The target is a pyridoxamine 5'-phosphate oxidase N-terminal domain-containing protein.

Target sequence: MKLGQDEMRSRFERERSVRLATVDERGGAHVVPVIFVVDGDILYSPTDRPKNGAPRPKRLRNLDHDQRVTVLADLYDDDWLKAWWVRLRGTGRVVGESPERTRALGLLDRKYGQFDGPRYLRDGGPVLAVDIKDWLGWAFSDRPAQTDRPRPWHERLRRRPR

Starting minibinder: GGQTAAEAAADAEVNEVELSMGRAYLGQFQREAEAIRNASNDVKQELVDQLVLFKAFHQRERAESKSEDHKKQLKKIIKKTAKLIKKVQLSM

Modelled complex:
Amino acid sequence: MKLGQDEMRSRFERERSVRLATVDERGGAHVVPVIFVVDGDILYSPTDRPKNGAPRPKRLRNLDHDQRVTVLADLYDDDWLKAWWVRLRGTGRVVGESPERTRALGLLDRKYGQFDGPRYLRDGGPVLAVDIKDWLGWAFSDRPAQTDRPRPWHERLRRRPR
Amino acid sequence: GGQTAAEAAADAEVNEVELSMGRAYLGQFQREAEAIRNASNDVKQELVDQLVLFKAFHQRERAESKSEDHKKQLKKIIKKTAKLIKKVQLSM
């Protein structure tokens, strides 16, 4: 069933890693996993500072000629009730040194809190921002994603999954 | 009338993925039904309970669909699910 806006946002924002797609110079898809945060209608994702004269990450270079960005989060599970996906689309931009970058890095640090004194986020490259235009999502269950459900019935019939 | 072109395009994308996922899980259910053919009736009833929910989901999607092709494809999934329910129940 098609998901409403609040449920799409809830499911998408709970994910730790999503798939971010950009368009390369030949019109081909470029897709990588990214970490991210959503703040209102903007998605922010960090990038690393290039080292030793290396080029900027491909997803940033792709924005120089095509700003279309698509981002997908999804779950497939043998329990059919757990399956869902959420896609957002928007216009990508590169956020350099600015109050916006500082705010985005603060939000990313709060979400991923794995960086004690987050030098990676502070000293990294520009932030990729996506001005979100639309959302589309689907799930078999209309209930918010729940992690405390009983084990699926078919796993109770077999040896415990590894 | 009442649906925009953008809404129809979004529905078409969702419908295609929904049907693909529905067929995949139906195949999984068919395999599970065979795997439990010699199991107790309690085990078989648990599978039937899941199949009833799966059928009801697709029946609701068919009732709400604005696409005649989507409704037709959902009817096929519903019919196959109903046949699988009967097959498991007859083995009880």
């Amino acid at each position: 069933m098609k998901l409403g806006q609040d449920e799409m946002r809830s499911r998408f924002e709970r994910e730790r890693s999503v798939r971010l797609a950009t368009v390369d110079e030949r019109g081909g898809a470029h897709v990588v996993p990214v970490i991210f945060v959503v703040d209102g209608d903007i998605l922010y994702s960090p990038t690393d500072r290039p080292k030793n004269g290396a080029p900027r990450p491909k997803r940033l270079r792709n924005l120089d000629h095509d700003q279309r960005v698509t981002v997908l989060a999804d779950l497939y599970d043998d329990d059919w009730l757990k399956a869902w996906w959420v896609r957002l689309r928007g216009t990508g931009r590169v956020v350099g040194e600015s109050p916006e970058r500082t705010r985005a890095l603060g939000l990313l640090d709060r979400k991923y809190g794995q960086f004690d004194g987050p030098r990676y986020l502070r000293d990294g490259g520009p932030v990729l921002a996506v001005d979100i235009k639309d959302w589309l999502g689907w799930a078999f269950s209309d209930r918010p994603a729940q992690t405390d459900r009983p084990r699926p019935w078919h796993e109770r019939l077999r040896r415990r999954p590894r | 009338g009442g649906q925009t072109a953008a809404e129809a395009a979004a529905d078409a994308e969702v419908n295609e993925v929904e049907l693909s996922m529905g067929r995949a899980y139906l195949g999984q259910f068919q395999r599970e039904a065979e795997a439990i053919r010699n199991a107790s009736n309690d085990v078989k009833q648990e599978l039937v309970d899941q199949l009833v929910l799966f059928k009801a989901f697709h029946q609701r999607e068919r009732a709400e669909s604005k696409s005649e092709d989507h409704k037709k494809q959902l009817k096929k999934i519903i019919k196959k699910t109903a046949k699988l329910i009967k097959k498991v129940q007859l083995s009880m």

All structures and effects on binding here are computed predictions, not measurements.

Does F29Y+E32A outperform the starting design, our reference? The binder's Phe29 rests on the target's Trp80, and its Glu32 on Trp153. No, it is predicted to underperform badly. No reliable pose emerges, perhaps because both tryptophan contacts are disturbed at once.

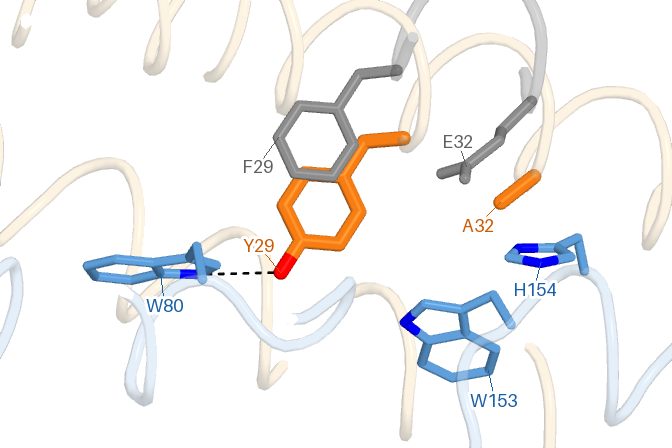
E32A and F29Y near the target's Trp80, Trp153 and His154, with old side chains gray, new ones orange and target residues blue. Here and below, any dashes link polar atoms that lie close in one sampled model; only those that persist from model to model count as bonds in the text.

Does E18L+F57V improve or spoil binding? The binder's Glu18 hydrogen-bonds to the target's Trp138, while its Phe57 touches Met1, Trp80, Trp138 and Phe140. It greatly spoils predicted binding, leaving no convincing pose. Leucine cannot make that bond, and valine probably covers too little aromatic surface.

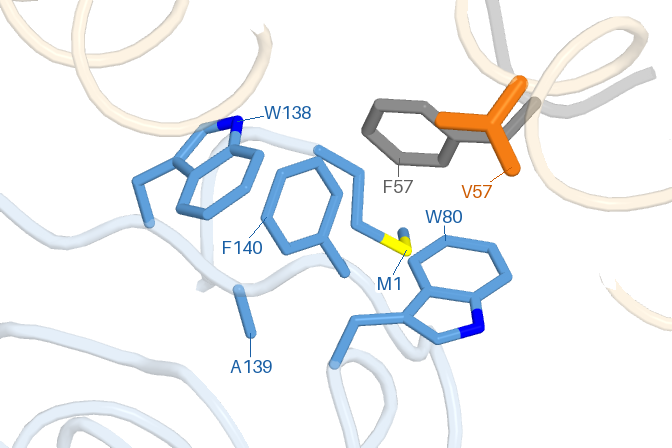
F57V near the target's Met1, Trp80, Trp138 and Phe140.

Would F29L+F54Y compromise the binder's hold? Both phenylalanines lie against the target's Trp80. Yes, the hold is expected to weaken. The pose becomes uncertain; Trp80 may prefer plain aromatic rings as neighbors.

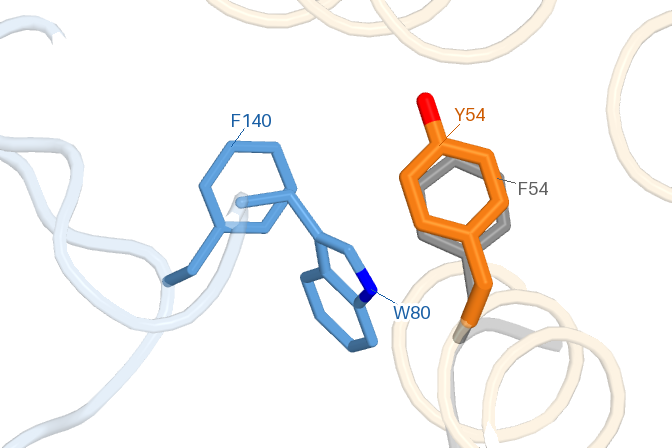
F54Y beside the target's Trp80 and Phe140.

How would a binder carrying E18D+E61V fare? Its Glu18 both bonds to and leans on the target's Trp138, and its Glu61 touches Met1. Likely worse than the reference. The shorter Asp18 keeps the bond without the packing, and Val61 finds no lasting partner, so reach may matter.

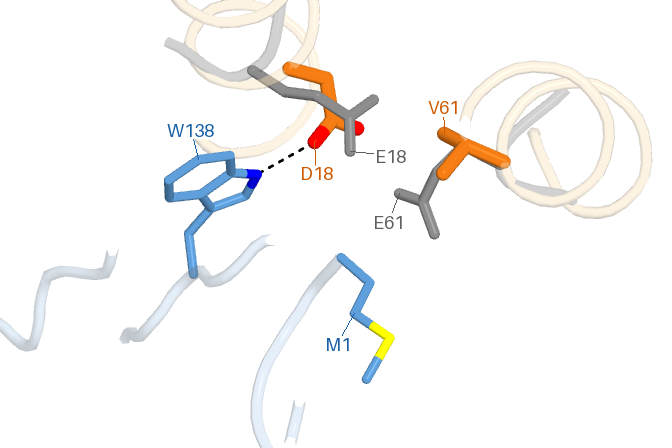
E18D and E61V near the target's Met1 and Trp138.

Does F29Y+Q50E beat the reference? The binder's Phe29 touches the target's Trp80, and its Gln50 hydrogen-bonds to Trp80 and rests on Trp153. No, it is predicted to underperform. Tyr29 takes over the Trp80 bond, and Glu50 bonds to the Trp153 backbone instead. Contacts slip along the binder's first helix, suggesting the added hydroxyl unsettles the fit.

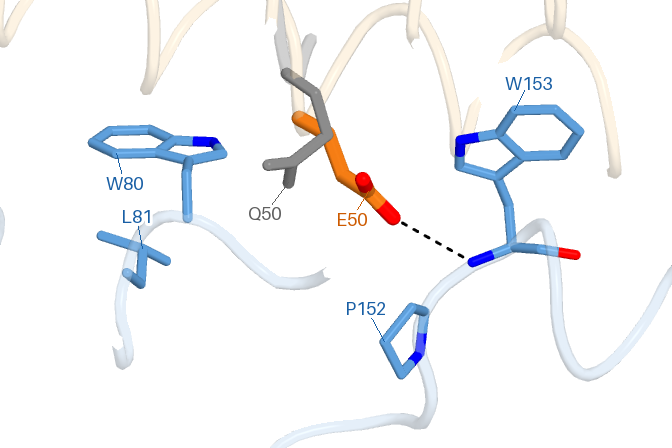
Q50E near the target's Trp80 and Trp153.

Does A24Q+Q50E help or harm binding? The binder's Ala24 grazes the target's Tyr76, while its Gln50 meets Trp80 and Trp153. It improves predicted binding and becomes the reference. Gln24 has no steady partner, but Glu50 keeps the Trp80 bond and forms a salt bridge with the target's Arg149. That may outweigh repulsion from nearby Asp79, though neither edit is tested alone.

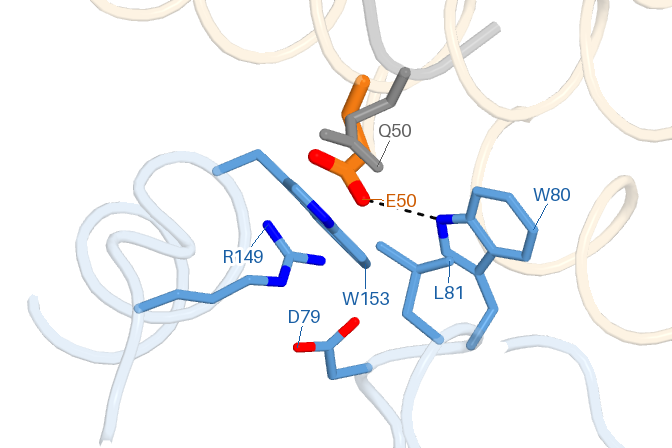
Q50E among the target's Asp79, Trp80, Arg149 and Trp153.

Would Q28L+F54W loosen the hold? The binder's Gln28 now only brushes the target's Tyr76 and Asp78, and its Phe54 sits on Trp80. Yes, severely, in the prediction. Leu28 reaches the target's Trp153 and His154, and Trp54 adds Leu81 and Phe140, but the binder shifts and its Tyr25 loses Tyr76, Asp77 and Ala83. The new greasy contacts seem to displace better ones.

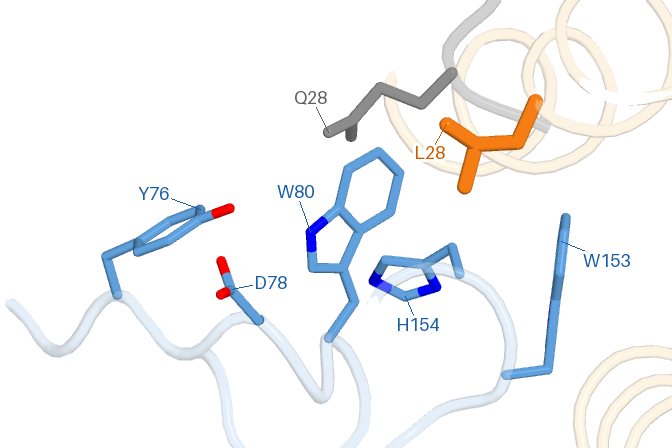
Q28L near the target's Tyr76, Asp78, Trp153 and His154.

Were the binder to carry E32M+E61R, how would it do? Its Glu32 lies on the target's Trp153, and its Glu61 on Met1 and Trp138. Likely worse than the reference. Met32 moves to the target's Leu157 and Arg61 hardly reaches Met1, so the lost tryptophan contacts may be the cost.

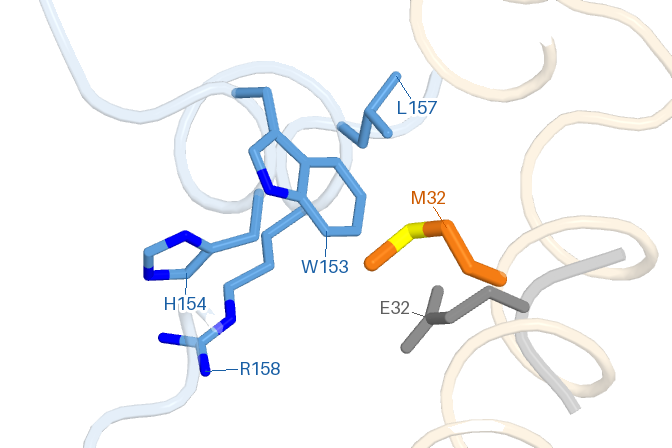
E32M near the target's Trp153, His154 and Leu157.

Does Y25F+E50Q outperform the reference? The binder's Tyr25 nestles among the target's Tyr76, Trp80, Ala83 and Phe140 and bonds to the Asp77 backbone; its Glu50 pairs with Arg149. No, they are predicted to perform alike, and the reference stays. Phe25 keeps the aromatic contacts without the bond. Gln50 loses the salt bridge but also the Asp79 repulsion, which may offset it.

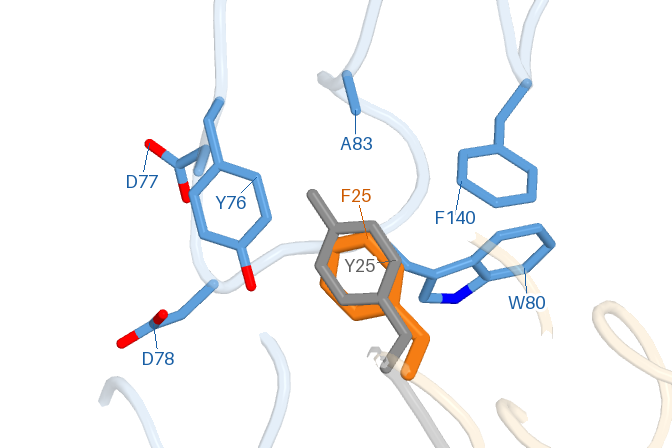
Y25F among the target's Tyr76, Asp77, Trp80 and Phe140.

Does V17A+L53M improve or spoil binding? The binder's Val17 touches the target's Trp85, and its Leu53 touches Trp80. Predicted binding improves, making this the reference. Both positions keep their partners, so their contacts don't explain the gain. The first helix may settle better, as the binder's Val14, Glu18 and Met21 gain the target's Lys2, Met1 backbone and Tyr76, respectively.

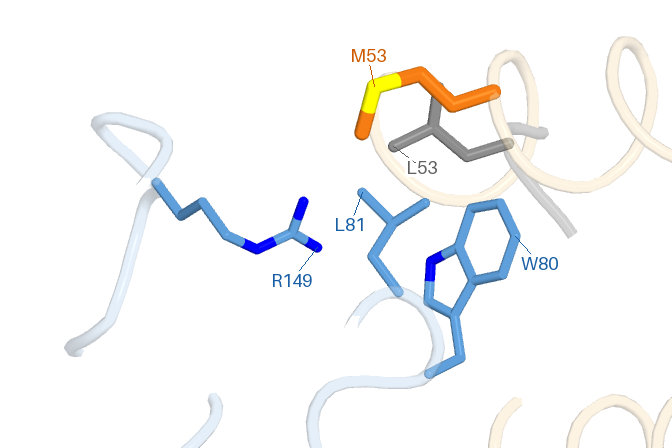
L53M near the target's Trp80, Leu81 and Arg149.

Would Y25F+E50Q compromise this new reference? The binder's Tyr25 still bonds to the target's Asp77 backbone, and its Glu50 still pairs with Arg149. Unlikely; the hold probably stays the same, and neither edit is kept. Both links vanish, while Phe25 keeps its aromatic neighbors and Gln50 its bond to the target's Trp80, which apparently suffices.

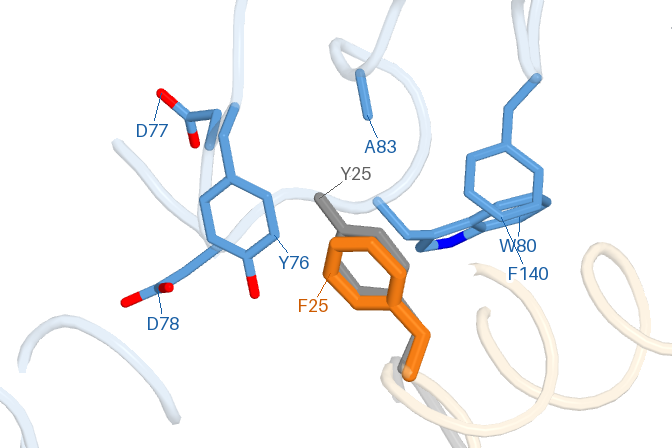
Y25F beside the target's Tyr76, Asp77, Asp78 and Trp80.

How would V14E+Q24L fare? The binder's Val14 tucks against the target's Lys2, Leu136 and Trp138, and its Gln24 now hydrogen-bonds to Tyr76. Likely far worse than the reference. Leu24 touches Tyr76 without bonding, and Glu14 keeps only Lys2. A charge probably suits the hydrophobic Leu136 and Trp138 patch poorly.

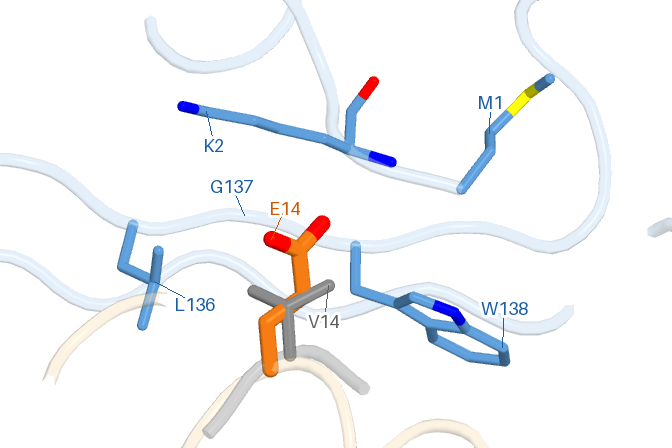
V14E near the target's Lys2, Leu136 and Trp138.

Does Y25F+Q28K outdo the reference? The binder's Tyr25 and Gln28 hydrogen-bond to the target's backbone at Asp77 and Asp78, respectively. Yes, it is predicted to outperform, and both edits are kept. Phe25 retains the aromatic packing, Lys28 forms a salt bridge with Asp78, and the binder's Glu32 gains bonds to the target's Trp153 and His154. A positive charge plausibly suits this acidic loop, though Q28K is never tested alone.

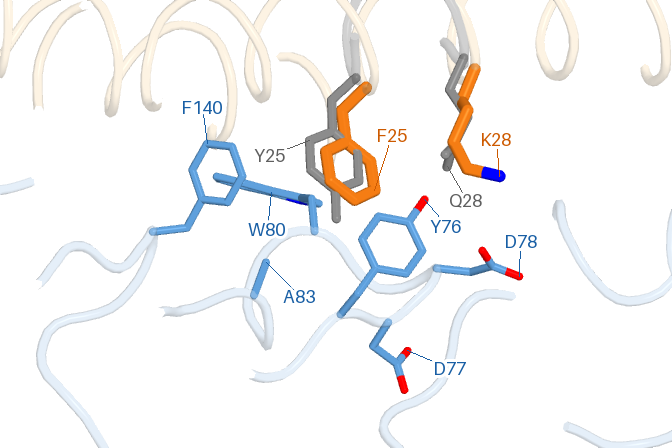
Y25F and Q28K near the target's Tyr76, Asp77, Asp78 and Trp80.

Does A17F+E32D strengthen or weaken binding? The binder's Ala17 touches the target's Trp85, while its Glu32 bonds to Trp153 and His154 and reaches Leu157. The prediction suggests neither, so the reference stands. Phe17 adds contact with the target's Trp138, while Asp32 only leans on Trp153; gain and loss may cancel.

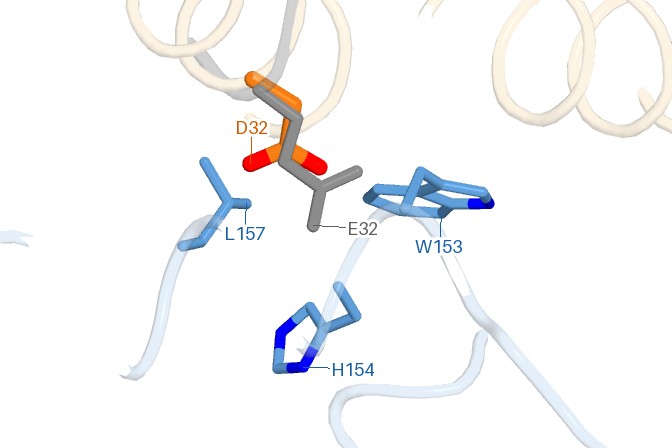
E32D near the target's Trp153, His154 and Leu157.

Would M21A+E50R compromise the hold? The binder's Met21 spans the target's Tyr76, Trp138 and Phe140, and its Glu50 engages Trp80, Arg149 and Trp153. Yes, it would likely weaken. Ala21 falls short of Tyr76, and Arg50 scarcely meets Trp80, perhaps repelled by Arg149. The binder's Glu32 also lets go of Trp153 and His154.

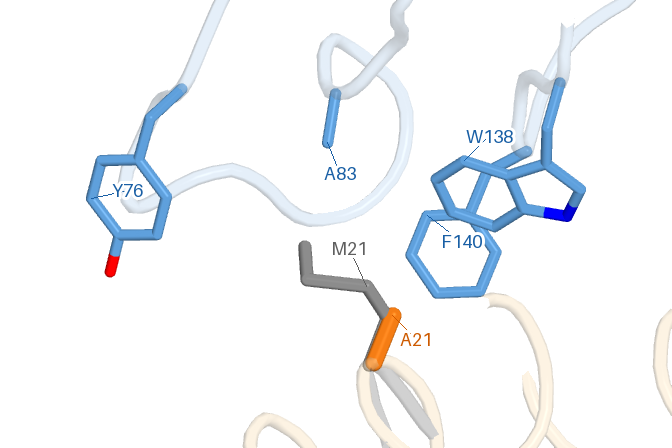
M21A near the target's Tyr76, Trp138 and Phe140.

How would the binder do with A10V+F29L? Its Ala10 skims the target's Lys2 and Leu136, and its Phe29 rests on Trp80. Likely far worse than the reference. No dependable pose appears, as in the earlier F29L step, hinting that leucine cannot replace this ring.

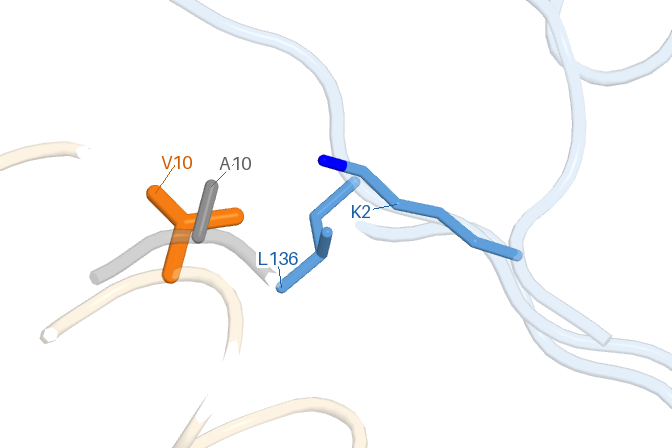
A10V near the target's Lys2 and Leu136.

Does V14E+F25V outperform the reference? The binder's Val14 sits against the target's Lys2, Leu136 and Trp138, and its Phe25 against Tyr76, Asp78, Trp80 and Phe140. No, it is predicted to underperform by a wide margin, with no trustworthy pose. Charging one hydrophobic anchor while shrinking another probably leaves too little grip.

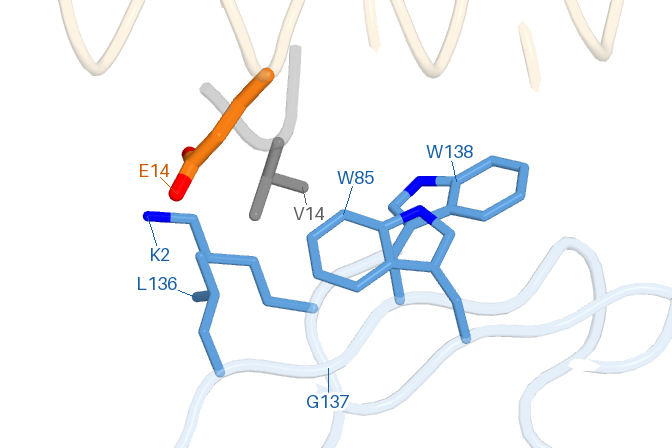
V14E near the target's Lys2, Trp85, Leu136 and Trp138.

The best design carries V17A+A24Q+Y25F+Q28K+Q50E+L53M. It has a confidently modelled interface and is predicted to bind far better than the start.

Final sequence: GGQTAAEAAADAEVNEAELSMGRQFLGKFQREAEAIRNASNDVKQELVDELVMFKAFHQRERAESKSEDHKKQLKKIIKKTAKLIKKVQLSM

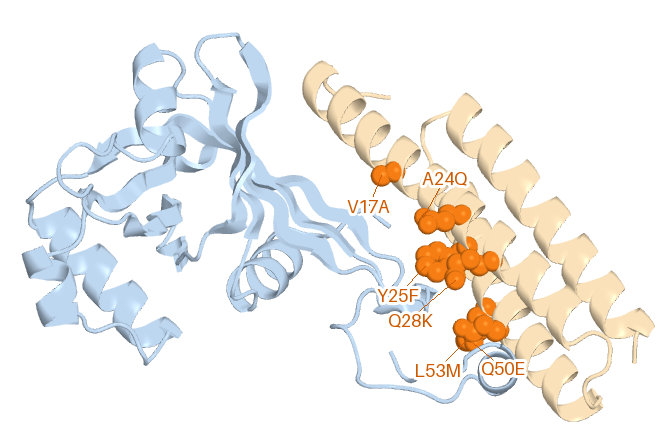
The final complex, with the target pale blue, the binder pale orange and side chains that differ from the start as orange spheres.

Because edits come in pairs, lessons about single positions are inferences. The predictions favor covering the target's exposed aromatic surface. Around its Trp80 and Phe140, the binder wants phenylalanine at 29, 54 and 57, and phenylalanine or tyrosine at 25. Toward the target's Trp138, it wants a small hydrophobic residue at 14, a long one at 21 and a hydrogen-bonding glutamate at 18. Position 17, beside the target's Trp85, seems tolerant of size.

Around that core, the predictions favor well-matched polar side chains: lysine at binder position 28 for the target's Asp78, glutamate at 32 for Trp153 and His154, and glutamate or glutamine at 50 for Trp80. The binder's Asp11 and Glu13, never varied, pair with the target's Lys2 and Arg87. Avoid shrinking the aromatic anchors, adding hydroxyls at 29 or 54, putting a negative charge at 14 or a positive one at 50, and adding bulk that shifts the pose.